Researcher: A loop tyrosine, with a leucine and a tryptophan nearby, stands out at this site on a DUF2513 domain-containing protein from Mycolicibacterium.

The target sequence is: MTEPVSAAQNTLRSEILDAASHDWVPMIEVDQIVTQQQLAAGDGERFDLVTSVVRTMLQEGLVSVGDLPGDGAETPDWGLSPDASVERIRGMYVDRHGEPEEWQYRIWFGLALGGDVRATSAG

The starting binder, a nanobody, is: QVQLVESGGGLVQAGGSLRLSCAASGSDFRILGMGWYRQAPGKQREVVATSISPRILFYADSVKGRFTISRDNDKNTVDLQMNNLKPEDTADYYCRAATADSDGDITAYWGQGTQVTVSS

Predicted starting complex, target first:
């Protein structure tokens, strides 16, 4: 390991990548991974964990993030920089966390390296 | 354009079991998440159990180990097996589904509810 990362960060990253290898992943699934595996003690720690892990995965090109695509679309992708994507996620997921309908199924992650898998999974 | 129909409610003695079923029907939809909520008289509606995605199930702490949710994506159904029922489980039980259409537009639908009464 070249940089120390928390066990919580490693767990969340691994779970998101595993889920994304099967199909697109909604933000409610990311949030529930944190809850069910007890990766954060409170909301502040939860939000820092989620935004930090998502930012690094976007920067590393492991995932894309966007709205749920319509039929025939390739992947969820707002087409934003990692920083701009995290700011949008913060405005929805963090700032409106108490309004679940505003983020639970409105933010989606797809595996950036596995676009062809999406097509065969939908078949 | 999606309808949810619940069935399986009724009157049961404490310690008994019931199985609730919910079927989604309609056009131009797919299920993102599907599950059960309940509302006792004078209380707010609360989540009971939900299939949040193909990979993750959620259970309220009060029902863990007693209730089991199962989802059939081919039939667009979700069932709730309720074992070891207690009087505090008495409520109207509602099916809820988060759906997407072919444009990716997301809508949540509720069923009409089915009454569960657990006598002591």
């Amino acid at each position: 390991m070249t940089e120390p990362v928390s066990a919580a960060q490693n767990t969340l990253r691994s779970e998101i990548l595993d889920a994304a290898s099967h199909d697109w992943v909604p933000m409610i699934e990311v949030d529930q991974i944190v809850t069910q595996q007890q990766l954060a003690a409170g909301d502040g720690e939860r939000f820092d964990l989620v935004t930090s892990v998502v930012r690094t995965m976007l920067q590393e090109g492991l995932v894309s993030v966007g709205d749920l695509p319509g039929d025939g679309a390739e992947t969820p992708d707002w087409g934003l920089s990692p920083d701009a994507s995290v700011e949008r996620i913060r405005g929805m997921y963090v700032d409106r966390h108490g309004e679940p309908e505003e983020w639970q199924y409105r933010i989606w992650f797809g595996l950036a390296l596995g676009g062809d898998v999406r097509a065969t999974s939908a078949g | 354009q999606v309808q949810l129909v619940e069935s399986g409610g009724g009157l049961v003695q404490a310690g008994g079991s019931l199985r609730l079923s919910c079927a989604a029907s309609g056009s131009d939809f797919r299920i993102l998440g599907m599950g059960w909520y309940r509302q006792a008289p004078g209380k707010q509606r609360e989540v009971v159990a939900t299939s949040i995605s193909p990979r993750i199930l959620f259970y309220a702490d009060s029902v863990k180990g007693r209730f089991t949710i199962s989802r059939d994506n081919d039939k667009n159904t979700v069932d709730l097996q309720m074992n070891n029922l207690k009087p505090e489980d008495t409520a109207d039980y509602y099916c809820r589904a988060a759906t997407a259409d072919s444009d990716g537009d997301i809508t949540a639908y509720w069923g009409q509810g089915t009454q569960v009464t657990v006598s002591s």

How do they meet?

Modeller: That tyrosine is the target's Y105, which forms a hydrophobic patch with L68 and W108, facing the binder's CDR1 and CDR3 loops. CDR2 lies against a target helix bearing E29, Q32 and Q36. Numbering is sequential along each chain rather than by an antibody scheme. All structures and changes in binding here are computed, not measured.

Researcher: What does I52R do in the binder's CDR2?

Modeller: It is predicted to weaken binding greatly. I52 rests against the target's I28 and Q32 and makes a backbone hydrogen bond to Y105. With arginine, the binder has no reliable placement. A long, charged side chain probably cannot fit where the compact hydrophobic one sits.

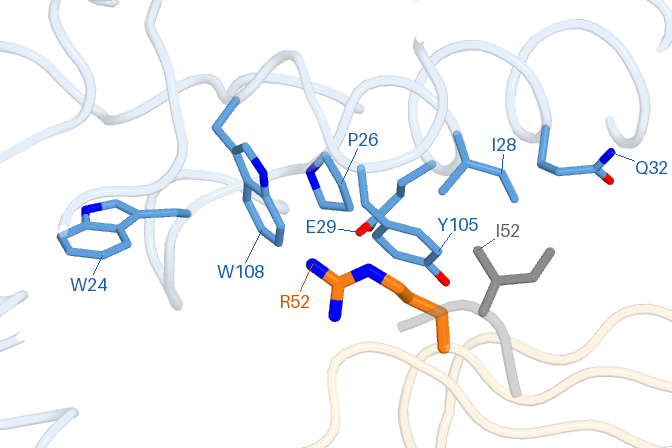
I52R laid onto the earlier pose, with the old side chain gray, the new one orange and target residues, including I28, Q32 and Y105, blue. Each close-up shows one of several predicted models, with close polar atoms joined by dashes; some don't hold up in repeat predictions, and the text doesn't count them.

Researcher: And R55K, in the same loop?

Modeller: Predicted affinity falls sharply. R55 lies against the target's A19 and forms a salt bridge with E29. Lysine gives up both and pairs with the target's D18. Since the positive charge remains, arginine's reach and broad guanidinium group seem to matter.

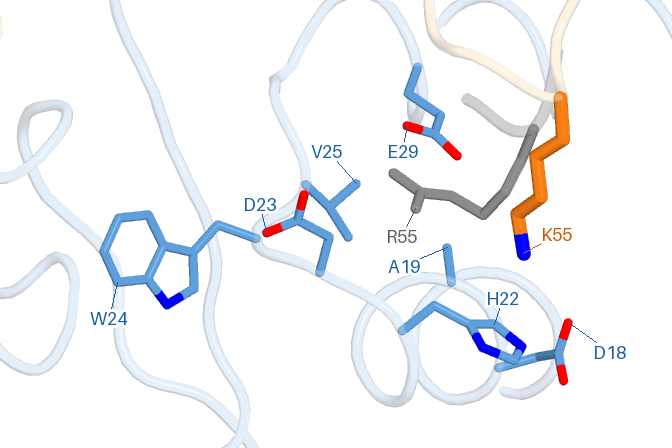
R55K with target residues including D18, A19 and E29.

Researcher: What about R30Y in CDR1?

Modeller: That substitution is predicted to be neutral, so the starting design stays. R30 only grazes the target's W24, L68 and P69, and tyrosine just brushes L68, suggesting a peripheral position. Elsewhere, the binder's S102 stops packing against the target's D71, at no evident net cost.

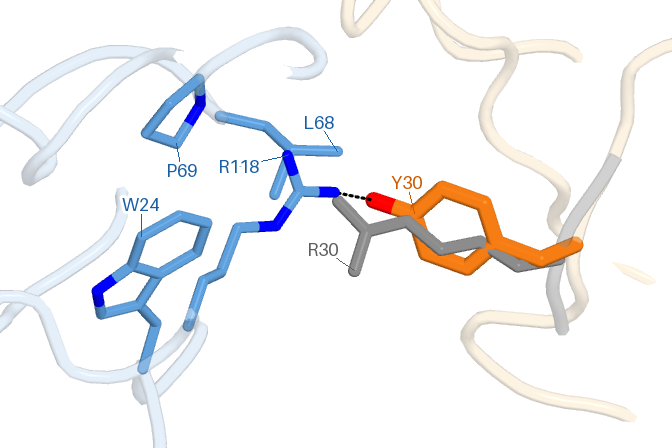
R30Y with target residues W24, L68, P69 and R118.

Researcher: How does G104Y in CDR3 fare?

Modeller: It is computed to be highly unfavorable. G104 skims the target's L68, P69 and G70. Tyrosine packs against P69 and G70, but the binder's S102 loses both its packing and its backbone hydrogen bond with the target's D71. The ring may gain its contacts by pushing the loops out of alignment.

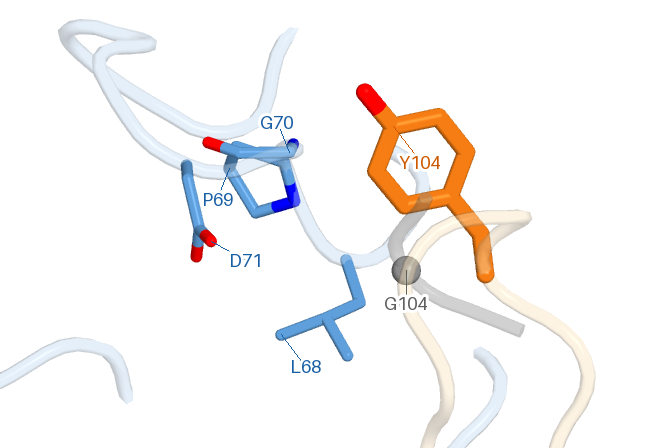
G104Y beside the target's L68, P69, G70 and D71.

Researcher: What happens with S53K+A98R+S102V, spanning CDR2 and CDR3?

Modeller: Predicted affinity falls a long way. Beforehand, S53 hydrogen bonds to the target's E29, A98 sits against its Y105, and S102 pairs with its D71. The variant has no dependable bound arrangement. Long, charged side chains may crowd the places of small ones, but no single substitution can be blamed.

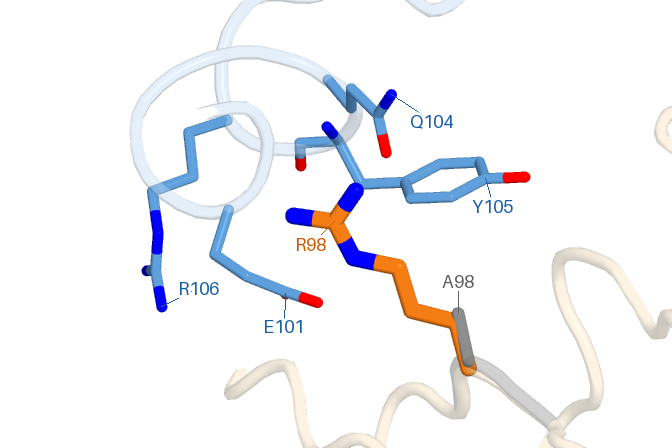
A98R laid onto the earlier pose, with the target's E101, Q104, Y105 and R106.

Researcher: And G33P in CDR1?

Modeller: This is predicted to be strongly deleterious. G33 makes only glancing contact with the target's Y105, and with proline the binder's placement becomes uncertain. That contact hardly explains the loss, though proline may restrict a backbone that must position the neighboring L32.

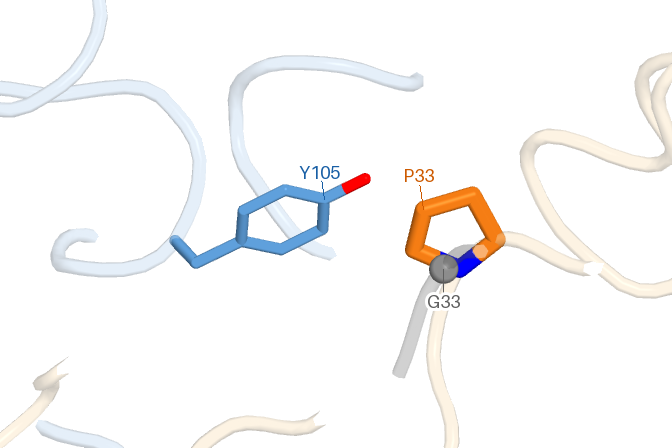
G33P beside the target's Y105.

Researcher: What about L32N+R55G+G104L, across all three loops?

Modeller: Together they are predicted to weaken binding severely, and no convincing complex emerges. L32 normally nestles against the target's L68, Y105 and W108, a poor setting for polar asparagine. Glycine at 55 cannot bridge to the target's E29, and leucine adds bulk where G104 skims the surface. Any of these could contribute.

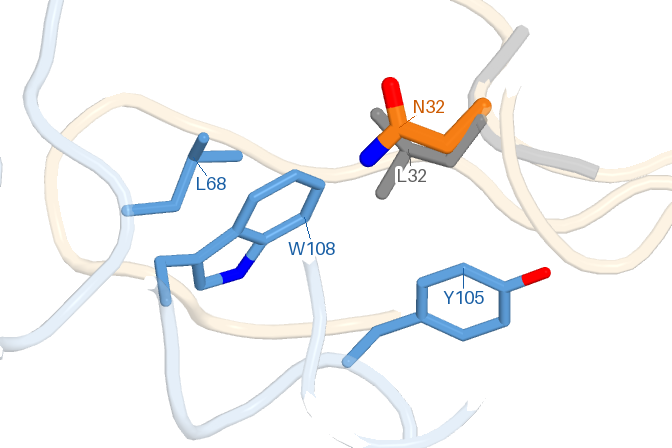
L32N laid onto the earlier pose, with the target's L68, Y105 and W108.

Researcher: And L32P+S102R+G104D, in CDR1 and CDR3?

Modeller: That variant is computed to be very unfavorable, so the starting sequence remains the best design so far. It replaces the leucine on the target's hydrophobic patch and alters the stretch facing the target's L68 to D71 loop. Its placement is too uncertain to describe new contacts, and the individual effects cannot be separated.

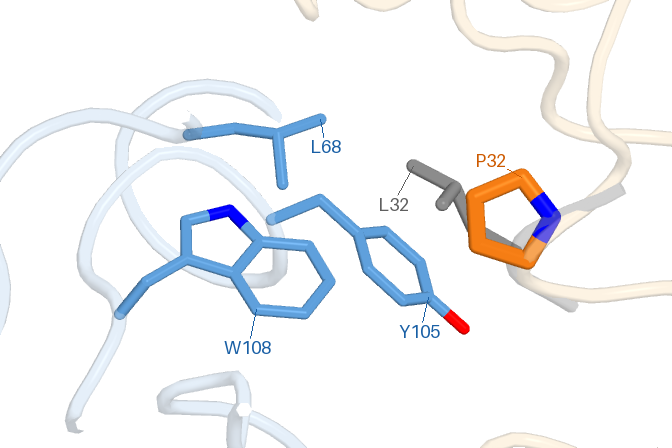
L32P laid onto the earlier pose, with the target's L68, Y105 and W108.

Researcher: What does I56W do in CDR2?

Modeller: Predicted affinity falls. I56 packs against the target's E29, while tryptophan spreads over E29, Q32, I33 and Q36. The contacts do not explain the decline, but they show that covering more of this helix need not help.

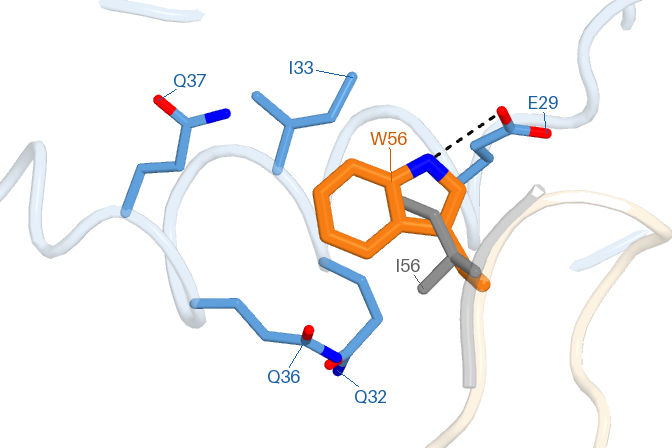
I56W with target residues including E29, Q32, I33 and Q36.

Researcher: And F58V, a little further along?

Modeller: It is predicted to strengthen binding, and this variant becomes the best design so far. F58 only brushes the target's Q32 and Q36, whereas valine packs against Q32. The smaller, branched side chain may let CDR2 settle closer to the helix, since the binder's I56 now reaches Q32 too.

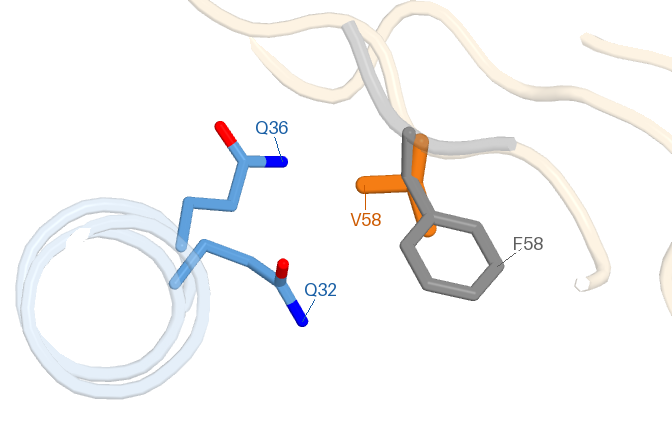
F58V with the target's Q32 and Q36.

Researcher: With V58 in place, what does I56L do?

Modeller: Predicted affinity is about unchanged, and I56 stays. Isoleucine contacts the target's E29 and Q32, while leucine keeps only E29. The salt bridge from the binder's R96 to the target's E101 also disappears. The contacts leave it unclear why these losses cost so little.

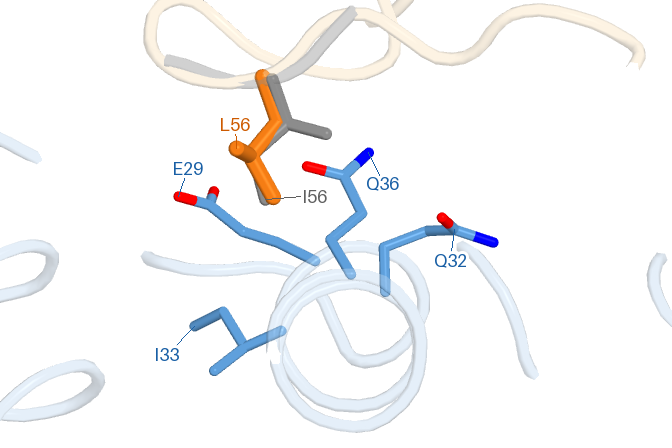
I56L with the target's E29, Q32, I33 and Q36.

Researcher: What about D103S in CDR3?

Modeller: It is predicted to be neutral and is not kept. Aspartate and serine both scarcely reach the target's G70, so the negative charge appears to contribute little.

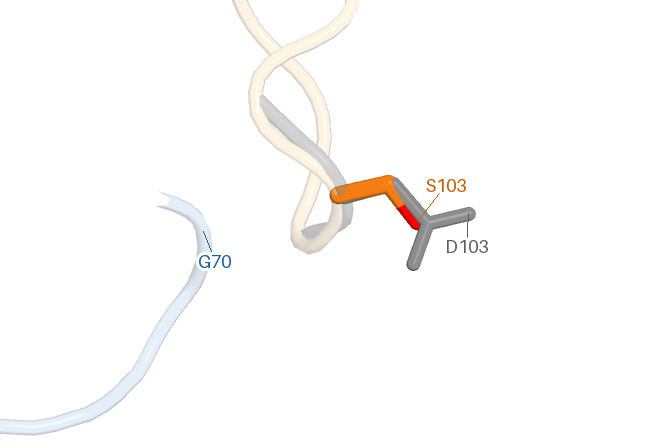
D103S beside the target's G70.

Researcher: How does I56L+L57S+A98V fare, in CDR2 and CDR3?

Modeller: Predicted affinity rises, and all three join F58V in the best design so far. The target partners stay the same: position 56 packs against E29 and Q32, 57 keeps its backbone hydrogen bond to Q36, and 98 rests on Y105. Valine may fill the space by that ring more fully, and serine may suit the polar surroundings of Q36. I56L alone is predicted to be neutral, which suggests the gain involves the others, but neither is isolated.

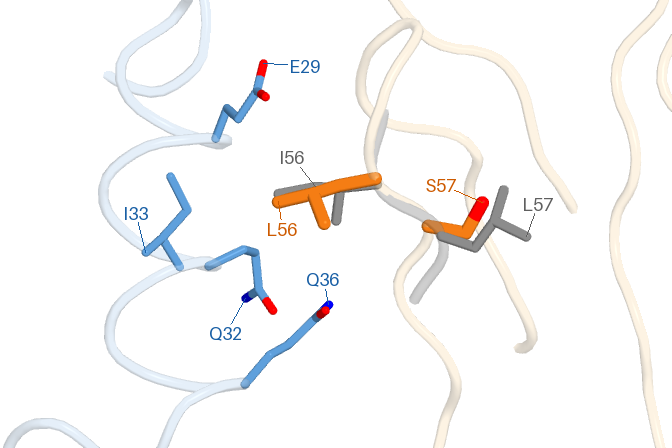
I56L+L57S with the target's E29, Q32, I33 and Q36.

Researcher: And L32S+L56R+G104P, one in each loop?

Modeller: The combination is predicted to be severely deleterious, leaving no trustworthy bound position. Serine removes the leucine that covers the target's L68, Y105 and W108. Arginine replaces compact packing against its E29 and Q32, and proline stiffens CDR3 near its P69. Every variant replacing L32 fares badly in the predictions, though each also changes G104, so the cause stays unresolved.

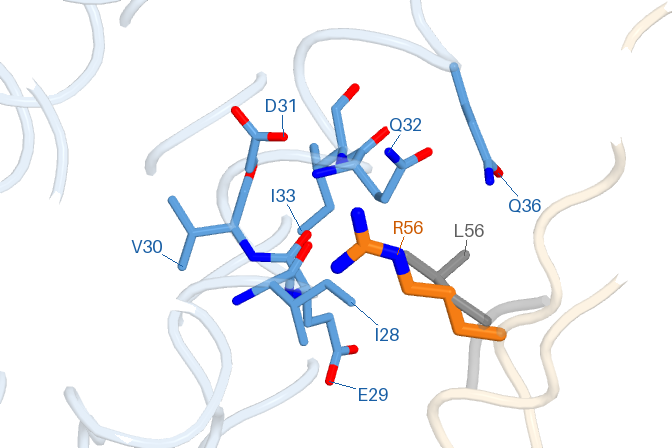
L56R laid onto the earlier pose, with target residues including E29, Q32 and I33.

Researcher: What does I31V do in CDR1?

Modeller: Computed binding is essentially the same, so I31 stays. Neither side chain makes lasting contact with the target. The binder's R55 gains a hydrogen bond to the backbone of the target's W24, without a clear predicted benefit.

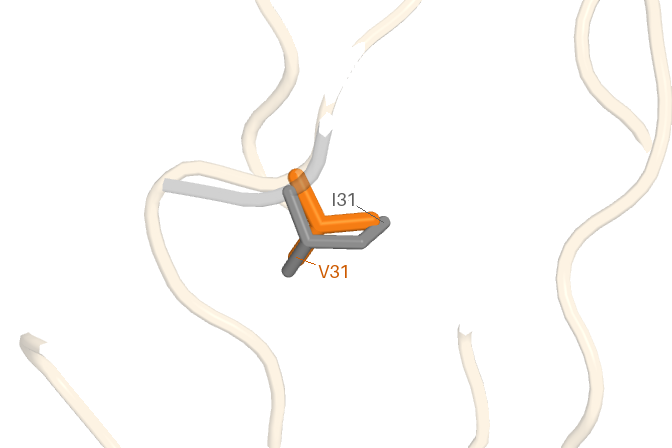
I31V, with no target residue close enough to be drawn.

Researcher: What about S57I+S102P+G104D, in CDR2 and CDR3?

Modeller: This variant is computed to be unfavorable and is dropped. Isoleucine at 57 preserves the backbone hydrogen bond to the target's Q36, and aspartate at 104 grazes its L68, P69 and G70 as glycine does. Proline at 102, however, loses the hydrogen bond and packing with the target's D71. Its rigid backbone, which lacks an amide hydrogen, is a plausible cause, though the other substitutions may contribute.

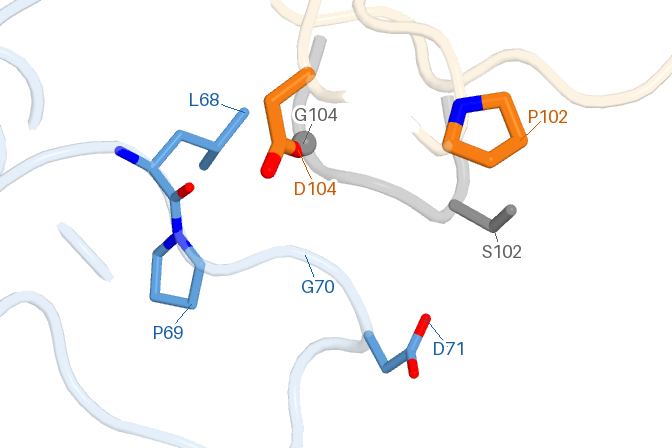
S102P+G104D with the target's L68, P69, G70 and D71.

Researcher: And S102T in CDR3?

Modeller: Predicted affinity holds steady, and serine is retained. Threonine makes the same backbone hydrogen bond and packing with the target's D71, so there appears to be room for its extra methyl group.

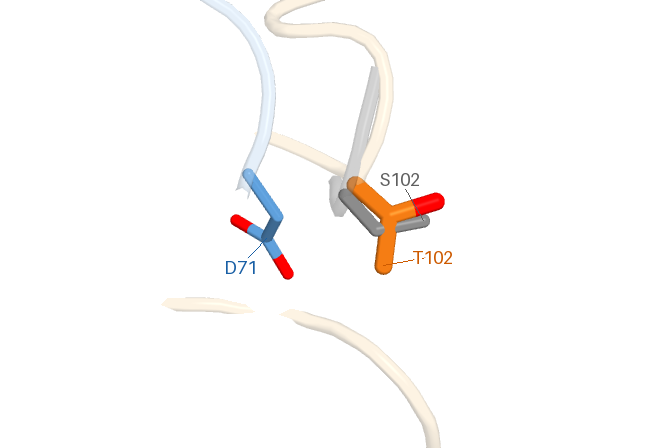
S102T beside the target's D71.

Researcher: Which design is best overall?

Modeller: The one carrying I56L+L57S+F58V+A98V. It is predicted to bind far better than the starting nanobody, and its interface is modelled with confidence.

Its sequence is: QVQLVESGGGLVQAGGSLRLSCAASGSDFRILGMGWYRQAPGKQREVVATSISPRLSVYADSVKGRFTISRDNDKNTVDLQMNNLKPEDTADYYCRAVTADSDGDITAYWGQGTQVTVSS

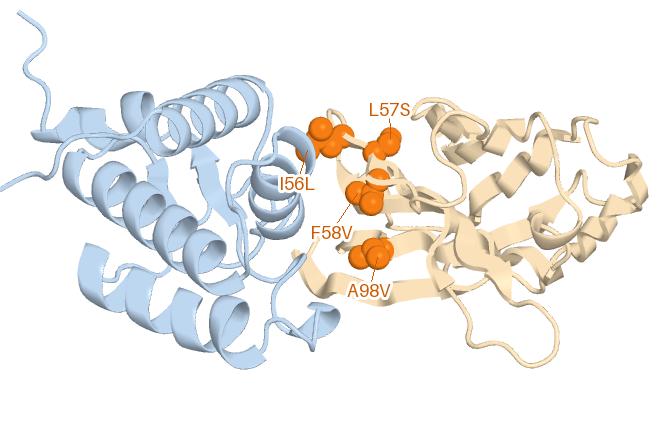
The whole final complex, with the target pale blue, the binder pale orange and side chains that differ from the start as orange spheres.

Researcher: What does this target want from a binder?

Modeller: The predictions favor aliphatic side chains around the target's Y105. The binder's L32 covers Y105, L68 and W108, its I106 meets L68 and Y105, and its V98 rests against the tyrosine.

Along the target helix, they favor compact residues in CDR2: I52 against the target's I28, E29 and Q32, leucine or isoleucine at 56, and valine at 58. The binder's S53 hydrogen bonds to E29, while position 57 bonds to Q36 through its backbone, with serine in the best design. Arginines answer the target's acidic residues, R55 pairing with D18 and E29, and R96 with E101, although one variant loses that last bridge at little predicted cost. Serine or threonine at binder position 102 maintains the backbone pairing with the target's D71.

The predictions argue against arginine at binder position 52, lysine at 55, tryptophan at 56, proline at 33 and tyrosine at 104. Less directly, from combined substitutions, they also discourage polar residues or proline at 32 and proline at 102. Overall, they favor a close fit that preserves the backbone hydrogen bonds over bulky side chains that merely touch more of the target.